Minibinder design against a PemK-like, MazF-like toxin

The target was a PemK-like, MazF-like toxin of a type II toxin-antitoxin system from Comamonadaceae.

Target sequence: MAGDIVWCHFPQLPGLAPGPKPRPALVLEVREVVSGRLRVLVAYGTSKKLTSLHAGEFVVGKADVGAFRLAGLQADTKFCLQDAVELDFDDTWFKPPAHRPFGENPKIGVLHASLMRKAASAWKAVHSARKVK

Starting binder sequence: SEEVESALLMANMVMDSVLRNPGYEGAKDRLQELYDELVSRKGTISAEEAESILDRMLDIVDAQ

Modelled complex:
């Protein structure tokens, strides 16, 4: 579950309503609130401004064919861990891509283990930035 | 501390990911030992030691 890449109607912060455009999101943490009810900490992915990385961001790109394919991505994607939010894991926020059969879960892939150091560095950078200011 | 919780979050992602990545089955036991140490000590471990455990886990992953 953590490390899953999911199709998410990520909110347009600071609002907490489902966004109009779904996008890939990286699941950073899963927490069970009660039996069968999950909340997930997720960071959105974007195909924009890929060469303009802030602290807390990393790219999964087509050049790493194995990682790109395992992640279920269709375009080079930057994950923005500095903007991670906790959401209820239900169909308010998470739906399968439209080209998939109805009823499939929102999971589109998994972050490849070879990228875990990049993710860890990005997450540490998020916490370092918070401590400075 | 936030640093310990941050290390735990990443260590959990490493553990969850290993089970779903082909080619990492041989590292599972070594990673589990480090993860269990981090979890068991989370209330008393220093930030430096927690980050060192995470770094060792990442080294094992990188070596695959």
């Amino acid at each position: 579950m953590a490390g899953d890449i999911v199709w998410c109607h990520f909110p347009q912060l600071p609002g907490l309503a489902p966004g109009p455009k779904p996008r890939p999101a990286l699941v950073l943490e899963v927490r069970e609130v009660v039996s069968g009810r999950l909340r997930v900490l997720v960071a959105y992915g974007t195909s924009k401004k890929l060469t303009s990385l802030h602290a807390g961001e990393f790219v999964v790109g087509k050049a790493d064919v194995g990682a790109f394919r395992l992640a279920g991505l269709q375009a080079d994607t930057k994950f923005c861990l500095q903007d991670a939010v906790e959401l209820d894991f239900d169909d308010t926020w998470f739906k399968p891509p439209a080209h998939r059969p109805f009823g499939e879960n929102p999971k589109i892939g998994v972050l490849h283990a070879s990228l875990m150091r990049k993710a860890a560095s990005a997450w540490k950078a998020v916490h370092s930035a918070r401590k400075v200011k | 501390s936030e640093e310990v919780e941050s290390a735990l979050l990443m260590a959990n992602m490493v553990m969850d990911s290993v089970l779903r990545n082909p080619g990492y089955e041989g590292a599972k036991d070594r990673l589990q030992e480090l993860y269990d140490e981090l979890v068991s000590r989370k209330g008393t471990i220093s930030a430096e030691e927690a980050e060192s455990i995470l770094d060792r886990m990442l080294d094992i992953v990188d070596a695959q």

All structures and binding effects described here were predicted by computation, not measured.

Variant 1. M13K and L58F were made in the starting binder. Met13, in helix 1, had rested against target Ala2, Gly3, Leu28 and Met116, and Leu58, in helix 3, against target Met116 and Arg117. The variant ranked far lower, so the starting design remained the current lead. No reliable binding mode emerged. Placing a lysine charge among largely nonpolar groups was a likely cost, though the mutations were not separated.

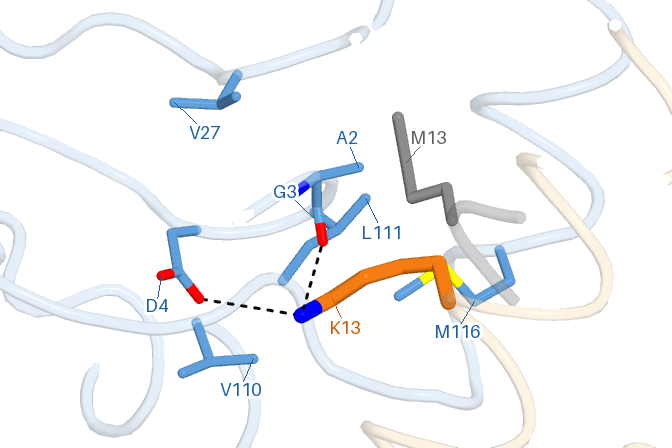
M13K near target Ala2, Gly3, Val27 and Met116, with the old side chain gray, the new one orange and target residues blue. Each close-up shows one of several predicted models, with close polar atoms joined by dashes; the discussion ignores those that don't recur across predictions.

Variant 2. M13L changed the same methionine, while I53K replaced a helix 3 residue with no consistent target contact. The score was essentially unchanged, and neither was kept. Leu13 reached the same partners as methionine, suggesting that another flexible hydrophobe could fill this site. Lys53 made no lasting contact, and binder Asp16 lost its hydrogen bond to the target's Ala2 backbone.

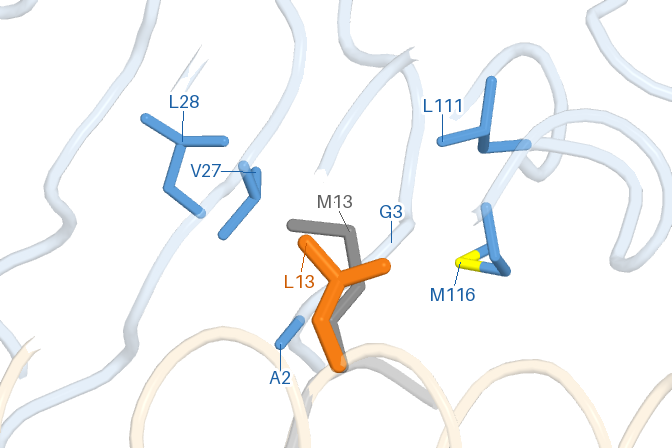
M13L beside target Ala2, Gly3, Leu28 and Met116.

Variant 3. D16A was paired with L58F. Asp16, in helix 1, had lain against target Ala2 and hydrogen-bonded to its backbone; Leu58 had touched target Met116 and Arg117. The calculation disfavored the pair. Phe58 extended its reach to target Ala120, but Ala16 only grazed target Ala2. Binder Ser17 took over from Asn21 in contacting target Ala113 and bonding to its backbone. The losses may have outweighed the added aromatic contact.

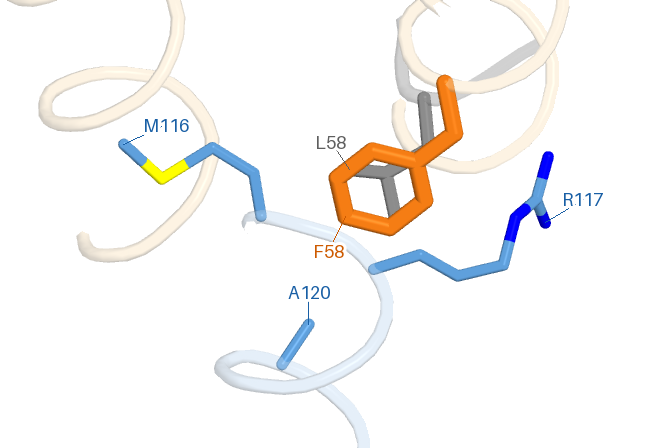
L58F with target Met116, Arg117 and Ala120.

Variant 4. D55N and L58I both fell in helix 3, where Asp55 had formed a salt bridge with target Arg117 and Leu58 had met that arginine and target Met116. The variant ranked level with the current lead and was not adopted. Asn55 hardly reached the arginine, while Ile58 retained only that partner. Binder Asp59 and Asp62 also paired with target Arg117, which probably made one acid dispensable.

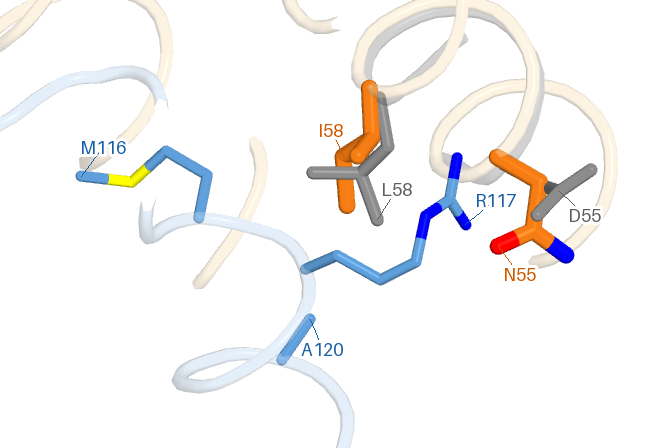
L58I and D55N near target Met116, Arg117 and Ala120.

Variant 5. E2F, M13N, L58I and D62Q were combined. Binder Glu2 had brushed target His127, Met13 and Leu58 had flanked target Met116, and Asp62 had paired with target Arg117. This set scored far below the current lead. The complex could not be modelled with confidence. Since L58I had been tolerated, a small polar asparagine in the hydrophobic site at 13 was a plausible cause, although the other changes may have contributed.

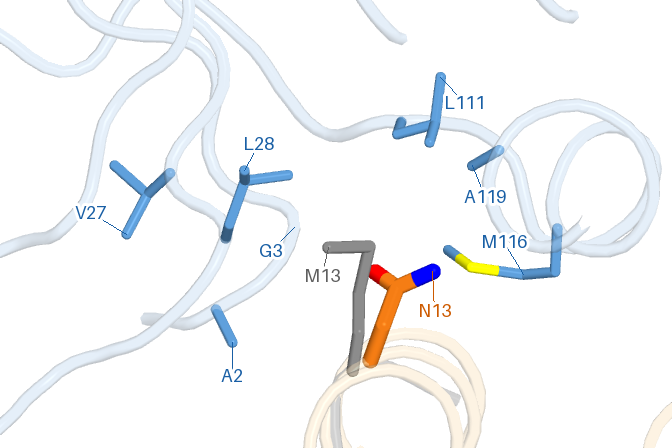
M13N, with the variant laid onto the earlier design's pose, near target Ala2, Gly3, Leu28 and Met116.

Variant 6. E3Y, Y24L, D55W and V61Y came next. Binder Glu3 and Asp55 had formed salt bridges with target Lys131 and Arg117, respectively. Tyr24, in a loop, had touched target His112 and Ala113, and Val61 had touched the same alanine. The calculation strongly disfavored the result. Tyr3 met target Ser128 and Lys131, Trp55 met target Arg117, and Tyr61 added target Met116, but Leu24 and binder Asn21 lost their hold. The added bulk apparently could not replace the charge pairs and loop contacts.

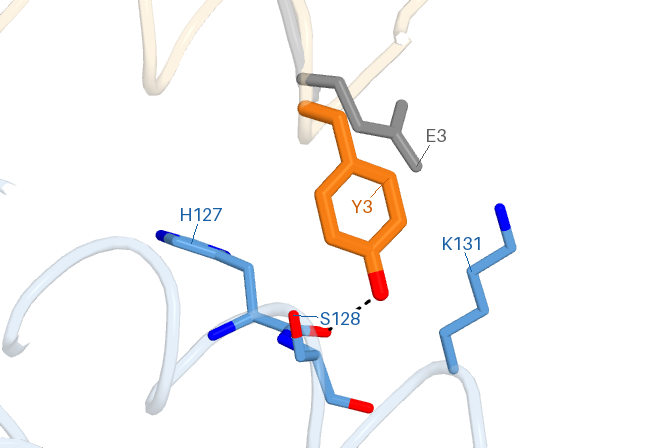
E3Y with target His127, Ser128 and Lys131.

Variant 7. D55N was joined by L58E, altering the binder's salt bridge to target Arg117 and its neighboring hydrophobic contact with target Met116. The variant ranked far lower. It had no dependable docked structure. Because it differed from variant 4 only at position 58, the drop pointed to glutamate. Even with an arginine nearby, a carboxylate probably suited the surface of target Met116 poorly.

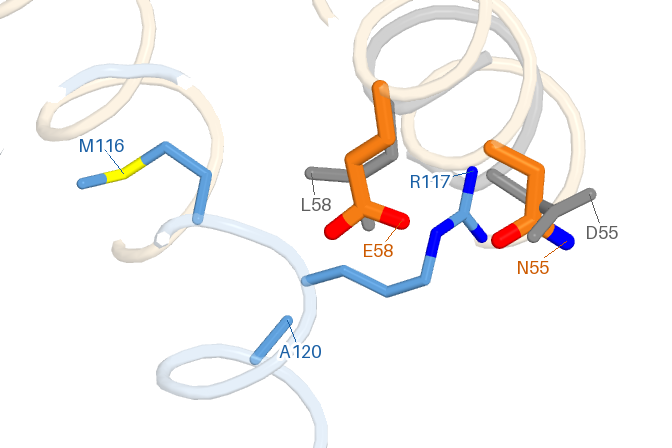
L58E and D55N near target Met116, Arg117 and Ala120.

Variant 8. E3M and D55N replaced two binder acids that had paired with target Lys131 and Arg117, respectively. The calculation showed no clear preference, and the current lead stayed. Met3 skimmed target Lys124, His127 and Lys131, while Asn55 again made only faint contact with the arginine. Neither salt bridge seemed essential, perhaps because water competes well for exposed charges.

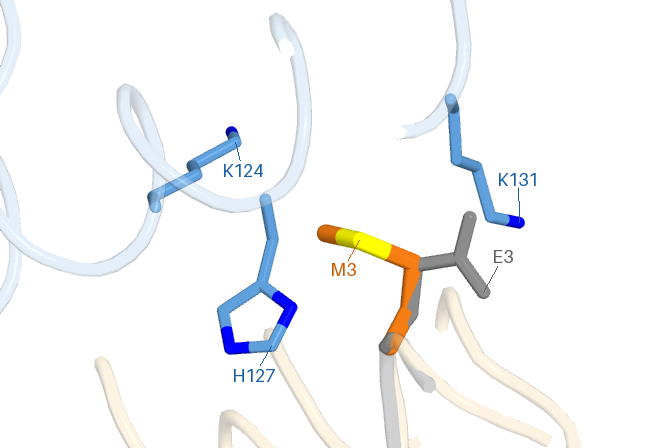
E3M with target Lys124, His127 and Lys131.

Variant 9. E2V, L9F, M10L and D62E were applied together. In helix 1, Leu9 had contacted target Leu28, Glu29 and Trp123, and Met10 target Ala119, Ala120 and Trp123. Binder Glu2 had grazed target His127, and Asp62 had paired with target Arg117. The score fell far below the current lead's. No convincing complex was predicted. Reshaping two adjacent hydrophobes may have spoiled the fit around target Trp123, but no single mutation could be blamed.

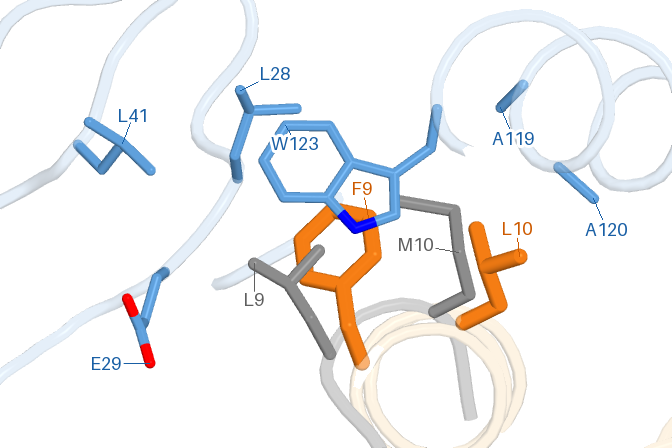
L9F and M10L near target Leu28, Glu29, Ala119, Ala120 and Trp123.

Variant 10. L9D and L58T changed the binder leucines that had rested against target Leu28, Glu29 and Trp123 and against target Met116 and Arg117, respectively. The pair was heavily disfavored by the calculation. Its placement on the target was uncertain. Both mutations removed hydrophobic surface, and Asp9 may also have been repelled by target Glu29.

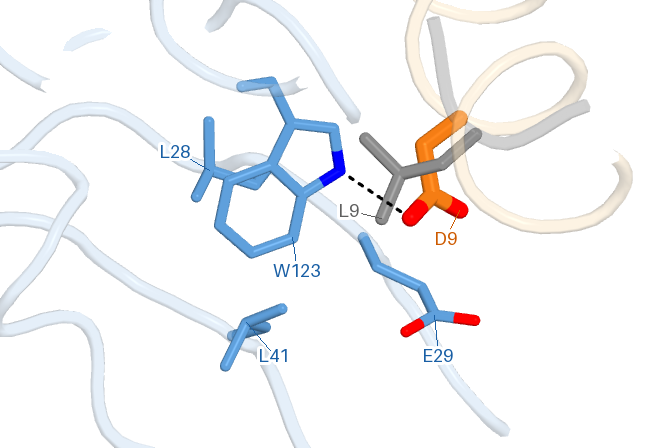
L9D near target Leu28, Glu29, Leu41 and Trp123.

Variant 11. M10V and M13Y replaced the helix 1 methionines that had covered target Ala119, Ala120 and Trp123 and target Ala2, Gly3, Leu28 and Met116, respectively. This variant ranked far lower. Val10 now touched target Ala120 and Lys124, and Tyr13 exchanged target Gly3 for Ala119. Binder Leu9 left target Leu28 and Glu29 and gained His127, while binder Ser6 lost its hydrogen bond to target Trp123. Shrinking one side chain and enlarging the other seemed to have shifted the helix.

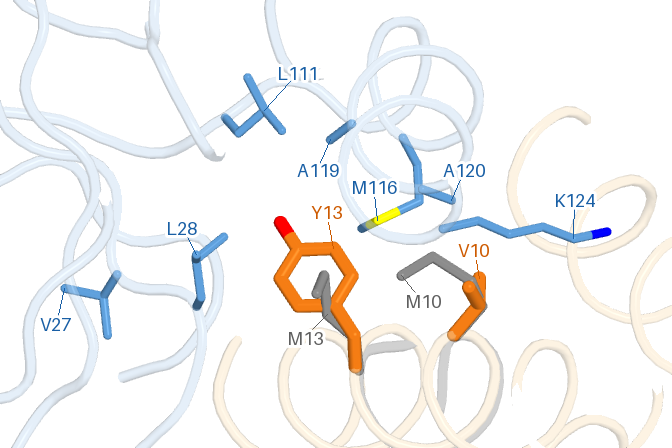
M13Y and M10V, with the old binder laid onto the new pose, near target Leu28, Met116, Ala119, Ala120 and Lys124.

Variant 12. M10F, S17A, L58F and D62E were combined. Binder Met10 had touched target Ala119, Ala120 and Trp123, and Ser17 had met target Met116 and hydrogen-bonded to the target's Leu111 backbone. Leu58 had contacted target Met116 and Arg117, and Asp62 had paired with that arginine. The variant scored above the starting design and became the current lead, carrying all four mutations forward. Phe10 added target Leu28, Phe58 added target Ala120, and Glu62 kept the salt bridge. Ala17 made only light contact, binder Leu9 lost target Trp123, and binder Arg20 lost target Val110 and its bond to the target's Ala2 backbone. Fuller hydrophobic coverage may have outweighed these losses, though L58F had also appeared in lower-ranking variants and could not be credited alone.

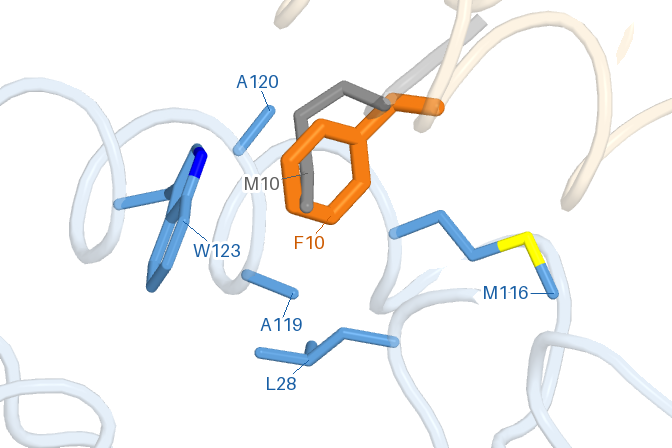
M10F with target Leu28, Met116, Ala119, Ala120 and Trp123.

Variant 13. M13L and E51Q were made in the new lead. Binder Met13 had touched target Ala2, Gly3, Leu28 and Met116, and Glu51, in helix 3, had formed a salt bridge with target Lys124. The pair ranked lower. Leu13 missed target Gly3, and Gln51 scarcely reached the lysine. The earlier tolerance of M13L suggested that the lost charge pair mattered, although leucine may have fitted this background less well.

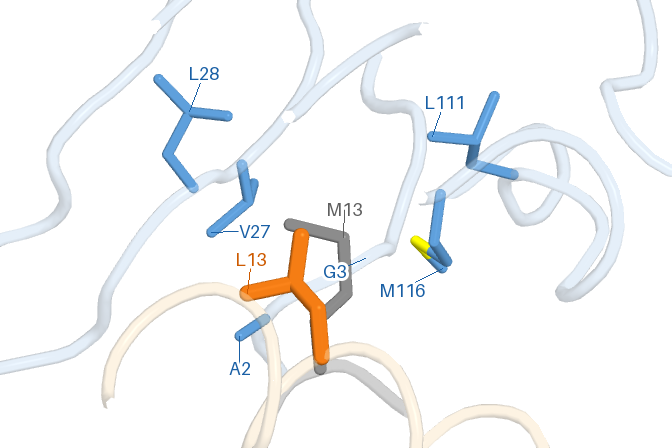
M13L near target Ala2, Gly3, Leu28 and Met116.

Variant 14. E2M, E3P, L54K and E62I followed. In the current lead, Glu2 had hydrogen-bonded to target His127, Glu3 and Glu62 had paired with target Lys131 and Arg117, respectively, and Leu54 had brushed target Ala120. The calculation strongly disfavored this set. It yielded no trustworthy binding mode. Removing three acids and adding a lysine probably worsened the match to a basic surface, and proline may have disturbed the start of helix 1.

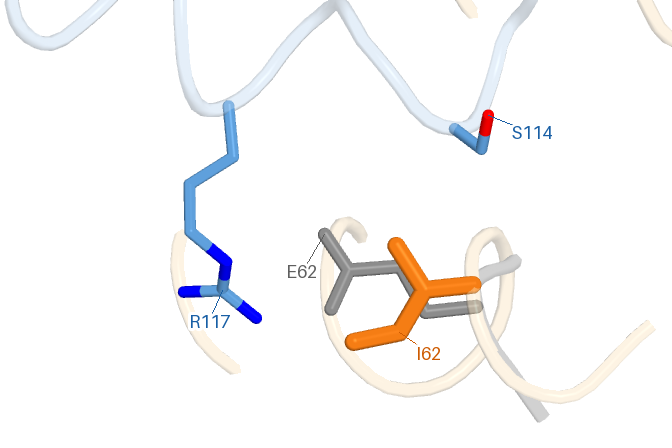
E62I, with the variant laid onto the earlier design's pose, near target Ser114 and Arg117.

Variant 15. L9M accompanied three reversions, F10M, F58L and E62D. Binder Leu9 had touched target Leu28 and Glu29, the phenylalanines had spanned target Leu28, Met116, Arg117, Ala119, Ala120 and Trp123 between them, and Glu62 had paired with target Arg117. The variant scored below the current lead. Met9 added target Leu41 and Trp123, Asp62 kept the salt bridge, and binder Arg20 regained its lost contacts. However, Met10 gave up target Leu28 and Ala119, and Leu58 gave up target Ala120, consistent with the rings having been useful.

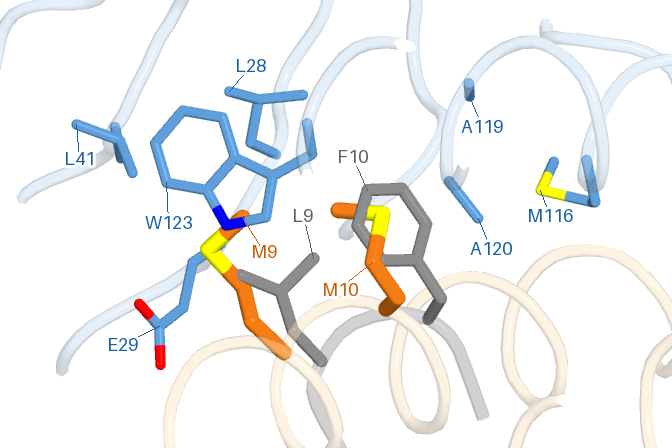
F10M and L9M near target Leu28, Leu41, Ala119, Ala120 and Trp123.

Variant 16. V14T and D16I lay in helix 1. Val14 had rested against target Met116, while Asp16 by now only grazed target Met1 and Ala2. The calculation favored the pair, and both were kept in a new current lead. Thr14 and Ile16 made just slight contact with target Met116 and Ala2, respectively, so their own contacts did not explain the gain. Binder Ala17 settled against target Ala113 and Tyr24 against target His112, possibly reflecting better seating of the helix end and loop.

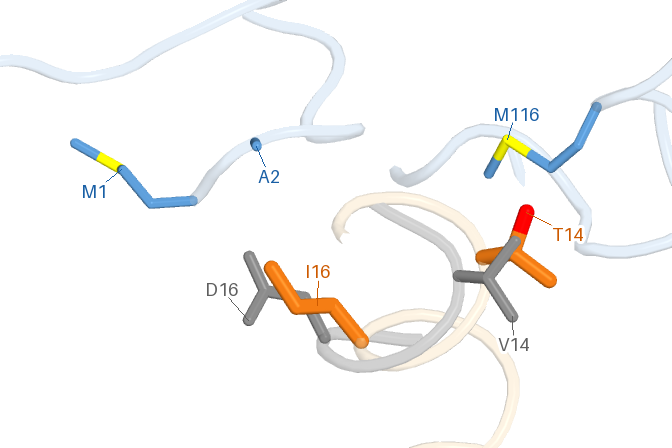
D16I and V14T with target Met1, Ala2 and Met116.

Variant 17. E2Q, V18N, F58S and E62L were combined. Binder Glu2 had hydrogen-bonded to target His127, Val18 had skimmed target Ala113, Phe58 had covered target Met116, Arg117 and Ala120, and Glu62 had paired with that arginine. The variant ranked far lower and was dropped. Gln2 preserved the hydrogen bond, but Asn18 had no consistent partner and Ser58 little contact. Leu62 met target Ala113 and Ser114 instead of the arginine. Binder Tyr24 lost its contacts, and Glu3 its salt bridge. Losing the ring at 58 was probably a substantial part of the cost.

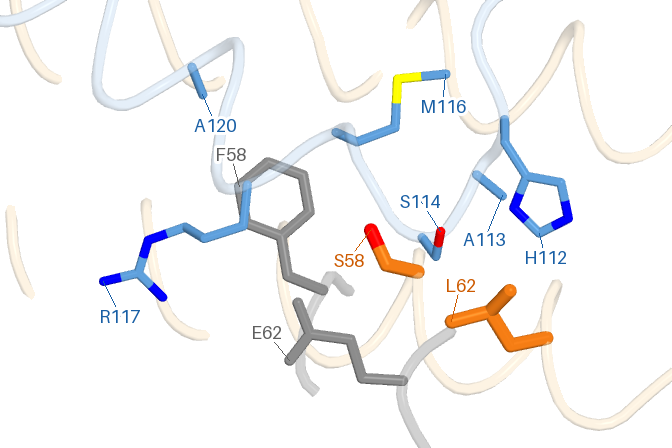
F58S and E62L near target Ala113, Ser114, Met116, Arg117 and Ala120.

The best design overall was variant 16, carrying M10F, V14T, D16I, S17A, L58F and D62E. It ranked far higher than the start, with a confidently predicted interface.

Final binder sequence: SEEVESALLFANMTMIAVLRNPGYEGAKDRLQELYDELVSRKGTISAEEAESILDRMFDIVEAQ

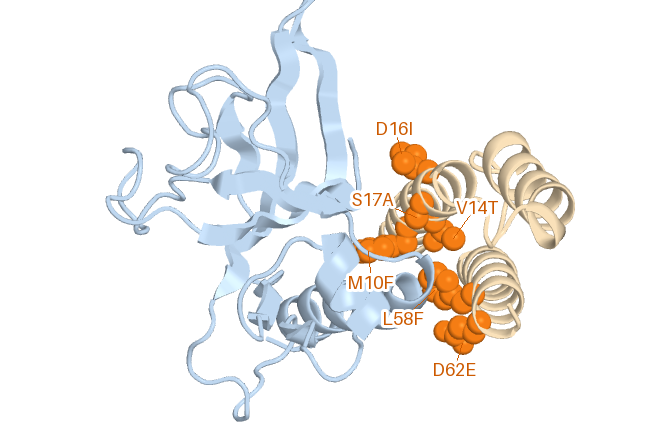
The final complex, with the target pale blue, the binder pale orange and side chains that differ from the start as orange spheres.

The predictions favored a hydrophobic center covering target Leu28, Met116, Ala119, Ala120 and Trp123. In the best design, the binder supplied leucine at 9, methionine at 13 and phenylalanines at 10 and 58, the two rings having been introduced together with other mutations. Binder Ala17, Tyr24 and Val61 gathered around target Ala113.

Around this center, the calculation favored acids facing the target's basic residues: binder Glu51 with target Lys124, and binder Asp55, Asp59 and Glu62 with target Arg117. Binder Glu3 paired with target Lys131, although the acids at 3 and 55 proved replaceable in the starting design. Binder Glu2 and Ser6 hydrogen-bonded to target His127 and Trp123, respectively, and binder Arg20 paired with target Asp4 despite lying near target Lys107.

The predictions argued against charged or small polar side chains at binder positions 9, 13 and 58, against valine at 10 combined with tyrosine at 13, and against removing several acids together with other supporting contacts. Because mutations came in groups, these preferences were firmer for the overall pattern than for any single residue.